The target is the transcriptional modulator of MazE/toxin, MazF, from Euryarchaeota.

Target sequence: MIIEQRDIVLIHFPFTDLSRTKKRPVLVVSSDEFNRLSEDVIVVQITSNLRSGFEEYNVRISNDDLEICYGKPIIPSIVKPYIIFSLDKGLIIKKIGKLNEDKFREVLEKLKEVIFPQ

Starting nanobody, numbered sequentially rather than by an antibody scheme: QVQLVESVGGLVQPGDSLRLSCAASGPTSSIYATAWFRQVPGKEREFVSHINRDGSTYYADSVEGRFTISRDSAKRTVYLQMNTLAPEDTAAYYCAATYDDILFVGDTEAWDSWGQGTLVTVSS

This is the structural model for those sequences.
């Protein structure tokens, strides 16, 4: 399975607190060059819980923001750029869709705001 | 190891209402979302509705305005109120729960626990 920047994927979440492995949607933010060279990808969390986390840094997404949809449409959700981690590609269950370039750029801008001093 | 048990369904006439319940037992504090799916024989399970931990809800287009999902947390029970039933609503109805956020609620692989299903028949 080839994984590209802006892909939305369903993953086996590798951390559990004494329960079975959890499944989560995530957005691939690492570049295609990095993704080809590494066994890992860099991802940020997606949730359908619109009230989760820090509103100022959340990025709202809907089905209209998908360039590609590999299945059933998504419901309104948020991308949490501040929940970022490295993920082994072997934990990816399937592709869900691909975020369009404009919305992805918005995600990258929020990620930049989290990491760099203002 | 959440266990889900649907109420008994029924045979009803077009235009009737019916309420289904989904009783949860076991470690129910771990439930993030509860959903209803339905399946017509020979077809894939179809998403109907879900309710998240924060109370937000979502409905498939085919049932929006007619069906309402709700939760009674004290009883550990989720309900599906089905109004204005039509023959195309005839299906086996399933309750499902997930322990995590899910983006594609229609994706059956994203749901961790399932009930055994209950038959709702709307006569034609």
């Amino acid at each position: 399975m080839i994984i590209e920047q802006r892909d939305i994927v369903l993953i086996h979440f590798p951390f559990t607190d004494l329960s079975r492995t959890k499944k989560r949607p995530v957005l691939v933010v690492s570049s295609d060059e990095f993704n080809r060279l590494s066994e890992d990808v860099i991802v940020v969390q997606i949730t359908s819980n619109l009230r989760s986390g820090f509103e100022e840094y959340n990025v709202r997404i809907s089905n209209d923001d998908l360039e590609i949809c590999y299945g059933k449409p998504i419901i309104p959700s948020i991308v949490k750029p501040y929940i970022i981690f490295s993920l082994d590609k072997g934990l990816i269950i399937k592709k869900i869709g691909k975020l369009n370039e404009d919305k992805f750029r918005e995600v990258l801008e929020k990620l930049k705001e989290v990491i760099f001093p203002q | 190891q959440v266990q889900l048990v649907e109420s008994v369904g029924g045979l009803v006439q077009p235009g009737d209402s019916l309420r289904l319940s989904c009783a949860a037992s076991g470690p129910t504090s771990s439930i993030y979302a509860t959903a209803w799916f339905r399946q017509v024989p020979g077809k894939e399970r179809e998403f109907v509705s879900h309710i998240n931990r924060d109370g937000s809800t979502y409905y498939a287009d085919s049932v929006e305005g007619r069906f309402t999902i709700s939760r009674d947390s004290a009883k550990r029970t989720v309900y599906l109120q089905m109004n204005t039933l039509a023959p195309e609503d005839t299906a086996a109805y399933y309750c499902a729960a997930t322990y995590d956020d899910i983006l594609f609620v229609g994706d059956t692989e994203a749901w961790d626990s399932w009930g055994q299903g209950t038959l709702v028949t709307v006569s034609s």

Every structure and every change in binding described here is a computed prediction, not a measurement.

The first mutant carries R53S in CDR2, and its predicted binding is better than that of the starting nanobody. The arginine has no lasting contact with the target, whereas the serine hydrogen-bonds to target N49. A short hydroxyl side chain seems better matched to this nearby loop, even though binder D100 stops packing against target K22 and binder D112 loses its salt bridge to target R20. This mutant becomes the template, the best design so far and the basis for further mutation.

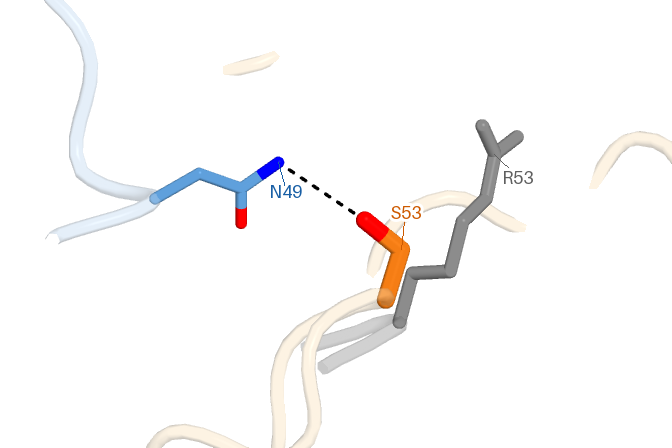
R53S beside target N49, with the old side chain in gray, the new one in orange and the target in blue. These views use one predicted model apiece and draw its polar contacts as dashes; the text goes by what most predictions agree on, which may be fewer bonds.

With G106A in CDR3, the nanobody's modelled hold on the target is stronger. Glycine and alanine both only graze target K72, and a salt bridge from binder E44 to that lysine disappears, so the contacts do not explain the gain. Alanine may simply restrict the flexibility of the loop. G106A joins R53S in the template.

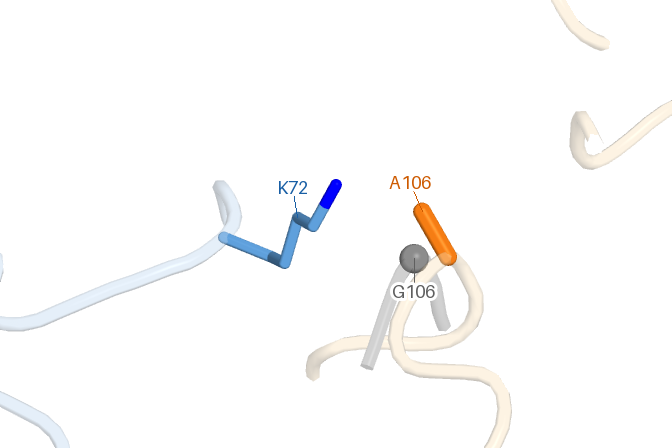
G106A and target K72.

According to the prediction, the CDR3 mutant D100E binds worse than the template. The aspartate lies against target K23 and hydrogen-bonds to its backbone; glutamate keeps the packing but loses the bond. Next door, binder D101 comes away from target R24 and P25. New contacts from binder F104 to target I74 and from binder A106 to target K72 evidently do not compensate. The extra methylene probably carries the carboxylate past its partner, and D100 stays.

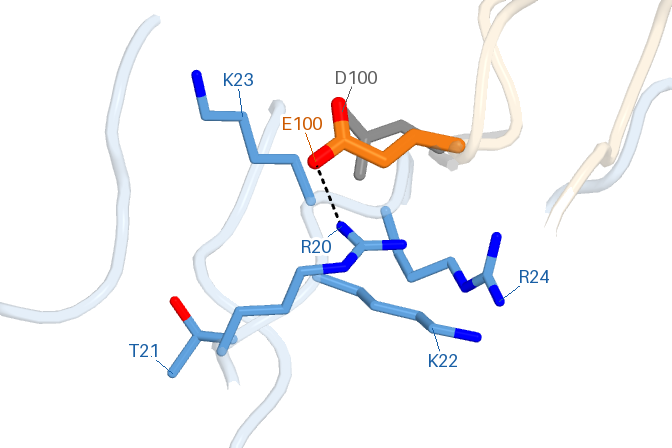
D100E with the target stretch from R20 to R24.

Binding after Y58I, in CDR2, is predicted to be far worse than the template's. The tyrosine rests on both I75 and P76 of the target, while isoleucine reaches only I75. A shorter, branched side chain apparently cannot cover this hydrophobic patch as the flat ring does, so the tyrosine is retained.

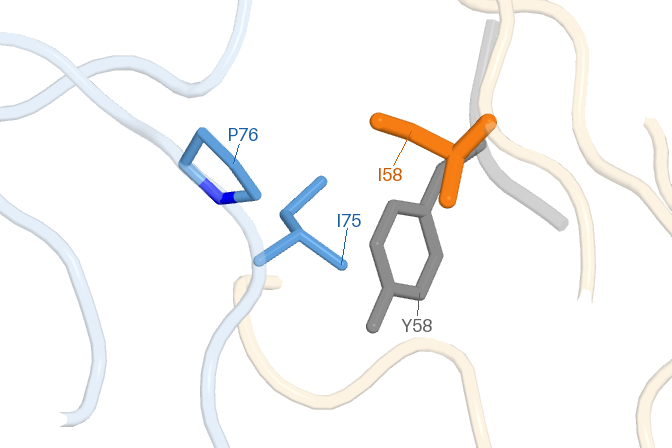
Y58I next to target I75 and P76.

In the D54N mutant, also in CDR2, the computed grip on the target is much weaker. The aspartate hydrogen-bonds to the backbone of target L50 and R51. Asparagine still leans on target N49 and keeps the bond from its own main chain to R51, but those side-chain bonds are gone. Binder Y32 and S53 lose contacts with N49 too. The likely reason is that a carboxylate accepts backbone NH groups at both oxygens, which an amide of the same shape cannot imitate. The template keeps D54.

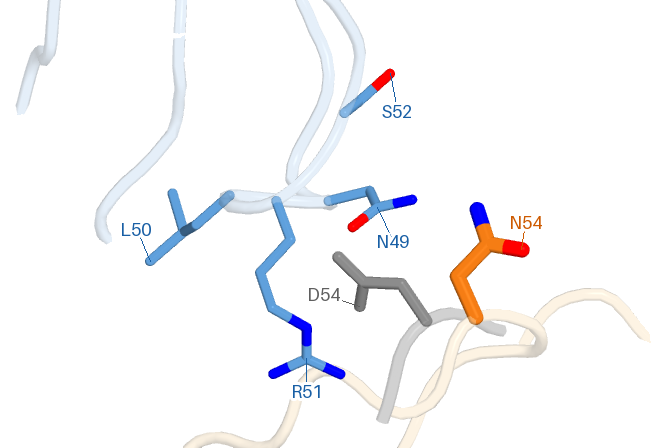
D54N with target N49, L50, R51 and S52.

The prediction has F104Q, in CDR3, binding far better than the template. Phenylalanine sits against target K72 and I96. Glutamine preserves both contacts and adds hydrogen bonds to the backbone of target Y70 and K72. Satisfying those main-chain groups appears to outweigh the packing lost elsewhere, between binder Y32 and target N49 and between binder D101 and target R24. The template now carries R53S, F104Q and G106A.

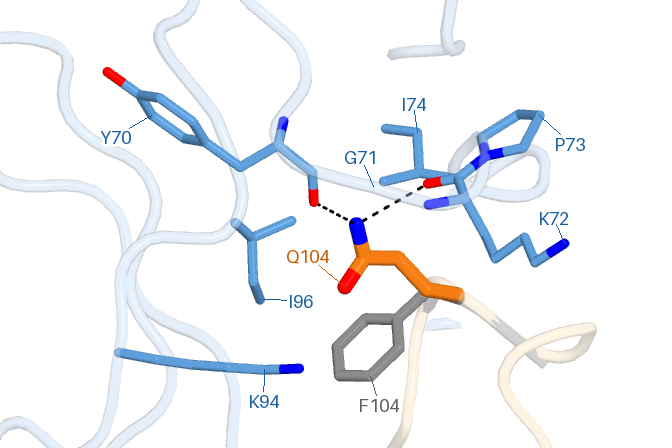
F104Q among target Y70 to I74, K94 and I96.

After L103W, at the neighbouring CDR3 position, predicted binding falls far below that of the template. Leucine nestles among target P25, I46 and I74, with its main chain hydrogen-bonded to that of target I75. Tryptophan keeps all this and also reaches target I8, I61 and S77. However, binder D101 loses its main-chain bond to target K23 and its packing on P25, and binder Q104 leaves target I96. The indole seems to win its extra contacts by displacing its neighbours, and the mutation is dropped.

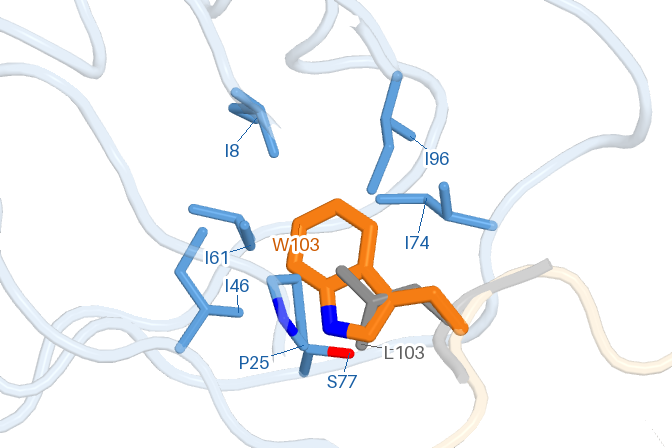
L103W with target I8, P25, I46, I61, I74, S77 and I96.

In the CDR1 mutant Y32Q, the expected hold on the target is essentially unchanged. Tyrosine lies against target R24 and hydrogen-bonds to T47 and N49, while glutamine finds no stable partner. Binder S53 and D101 also lose contacts, but binder N52 now packs against target N49, and binder I102 and L103 engage target S48. These gains may offset the losses. With no clear advantage to the change, Y32 remains.

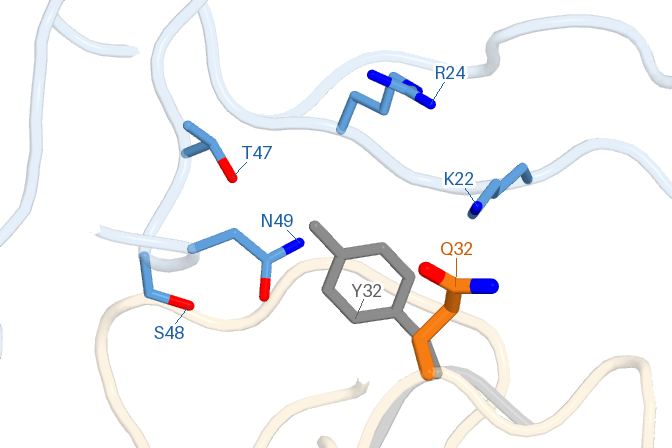
Y32Q with target K22, R24 and T47 to N49.

By the prediction, G55N in CDR2 binds much as the template does. Glycine only brushes target R51, and asparagine does no more. The added amide appears to have nothing to pair with, and it is not carried forward.

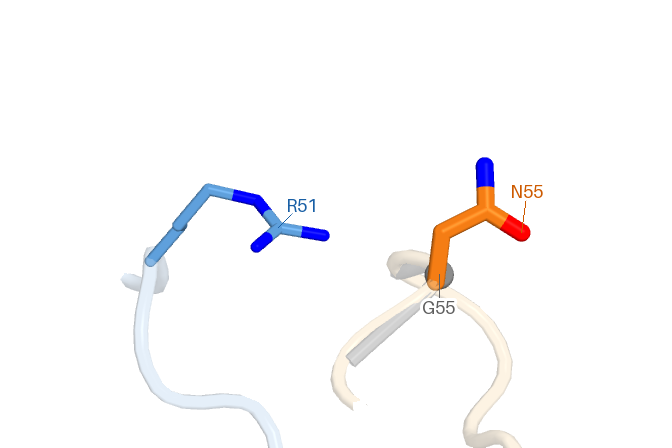
G55N near target R51.

Predicted binding after Y32W is on par with the template's. Tryptophan keeps the contact with target R24, and trades the tyrosine's hydrogen bonds to target T47 and N49 for a bond to S48 and packing against N49. Taken with the glutamine result, this suggests a tolerant CDR1 position where different sets of contacts serve about equally well. The template is unchanged.

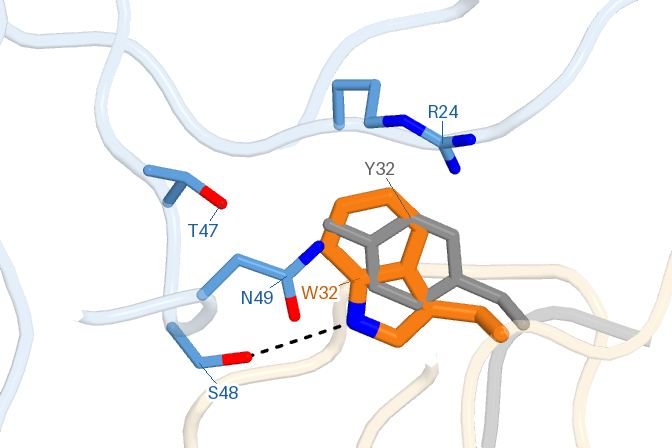
Y32W alongside target R24, T47, S48 and N49.

With D101Q in CDR3, the modelled hold on the target stays about the same. The aspartate pairs its main chain with that of target K23, packs against P25 and T47, and hydrogen-bonds to T47 and S48. Of these, glutamine retains only the T47 contacts, and it adds packing against target R24. Meanwhile binder Y32 picks up interactions with target S48 and N49, which plausibly makes up the difference. D101 is kept.

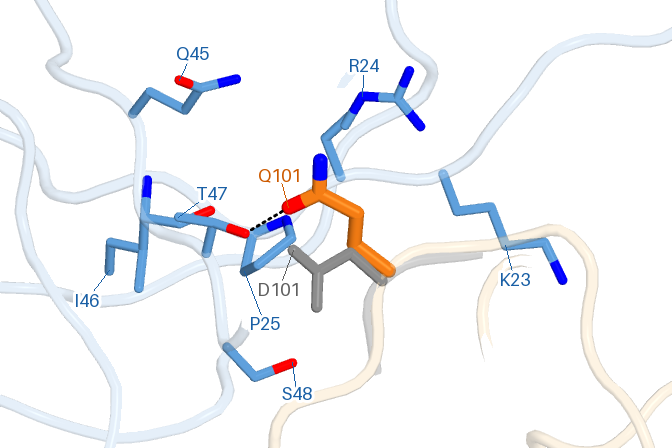
D101Q with target K23 to P25 and Q45 to S48.

The Q104L mutant is predicted to bind far worse than the template. Leucine makes hydrophobic contact with target I74 and I96, but gives up the packing on target K72 and the hydrogen bonds to the Y70 and K72 backbone. Both phenylalanine and leucine fall well short of glutamine, which supports the idea that these polar bonds are what matters here. Q104 stays.

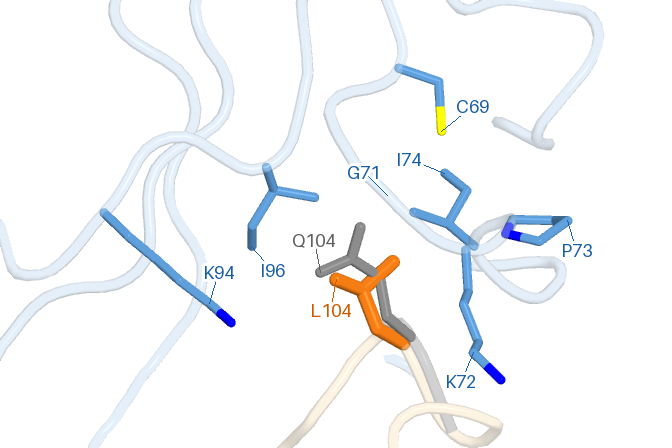
Q104L amid target C69, G71 to I74, K94 and I96.

Computed binding after L103F is worse than that of the template. The ring keeps the leucine's contacts and adds target I96, yet binder D101 again loses its main-chain bond to target K23 and its packing on P25. This looks like a milder form of the disturbance seen with tryptophan, and the leucine is retained.

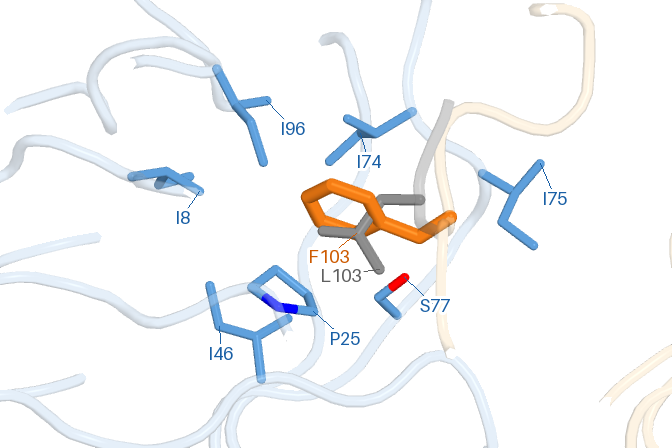
L103F with target residues including P25, I46, I74 and I96.

In the G55Q mutant, the predicted hold on the target is about what it was. Like glycine and asparagine, glutamine makes only glancing contact with target R51. The longer reach seems to buy nothing at this CDR2 position, so the template keeps its glycine.

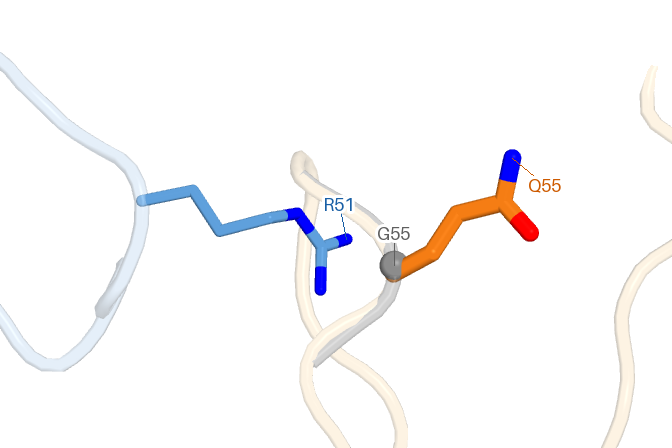
G55Q beside target R51.

According to the prediction, L103K binds far worse than the template. Lysine maintains the leucine's contacts and extends to target T47 and S77, but it brings a charge among the nonpolar P25, I46 and I74, where shedding water is probably costly. The main-chain bond between binder D101 and target K23 is also lost, as with both aromatic replacements, suggesting that all of these longer side chains unsettle the loop. L103 stays.

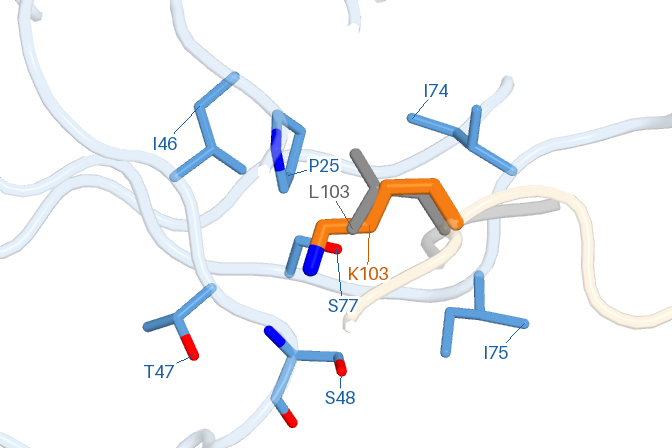
L103K with target P25, I46 to S48, I74, I75 and S77.

The best design overall combines R53S, F104Q and G106A. It is predicted to bind far better than the starting nanobody, and its interface is modelled with confidence.

Final sequence: QVQLVESVGGLVQPGDSLRLSCAASGPTSSIYATAWFRQVPGKEREFVSHINSDGSTYYADSVEGRFTISRDSAKRTVYLQMNTLAPEDTAAYYCAATYDDILQVADTEAWDSWGQGTLVTVSS

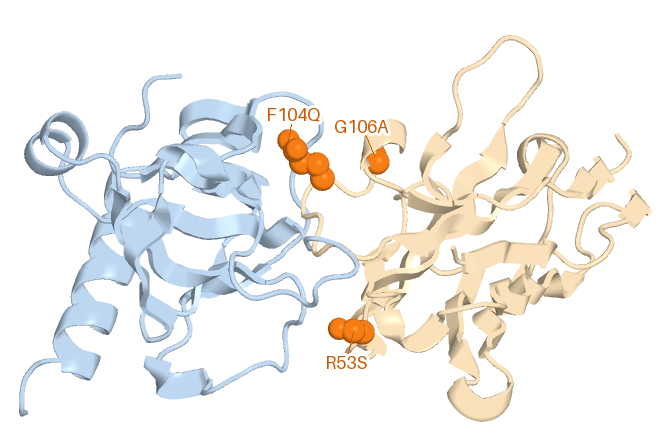
The final complex, with the target in pale blue, the nanobody in pale orange and the side chains that differ from the start as orange spheres.

Against this target, the predictions favor hydrogen bonds to exposed backbone, arranged around closely fitted hydrophobic contacts. In the binder's CDR2, that means aspartate at 54 for the main chain of target L50 and R51, serine at 53 for target N49, and tyrosine at 58 to span target I75 and P76. In CDR3, it means aspartate at 100 for the backbone of target K23, leucine at 103 among target P25, I46 and I74, and glutamine at 104 for the backbone of target Y70 and K72. Alanine is preferred to glycine at binder position 106, for reasons the contacts leave open, while binder positions 32, 55 and 101 accept the substitutions tried without clear gain or loss.

The predictions argue against aromatic bulk or a positive charge at binder position 103, a purely hydrophobic side chain at 104, and trading the ring at 58 for a shorter branched group. They also disfavor the seemingly conservative D54N and D100E, probably because bonding to this target's backbone takes both the right chemical group and the right reach.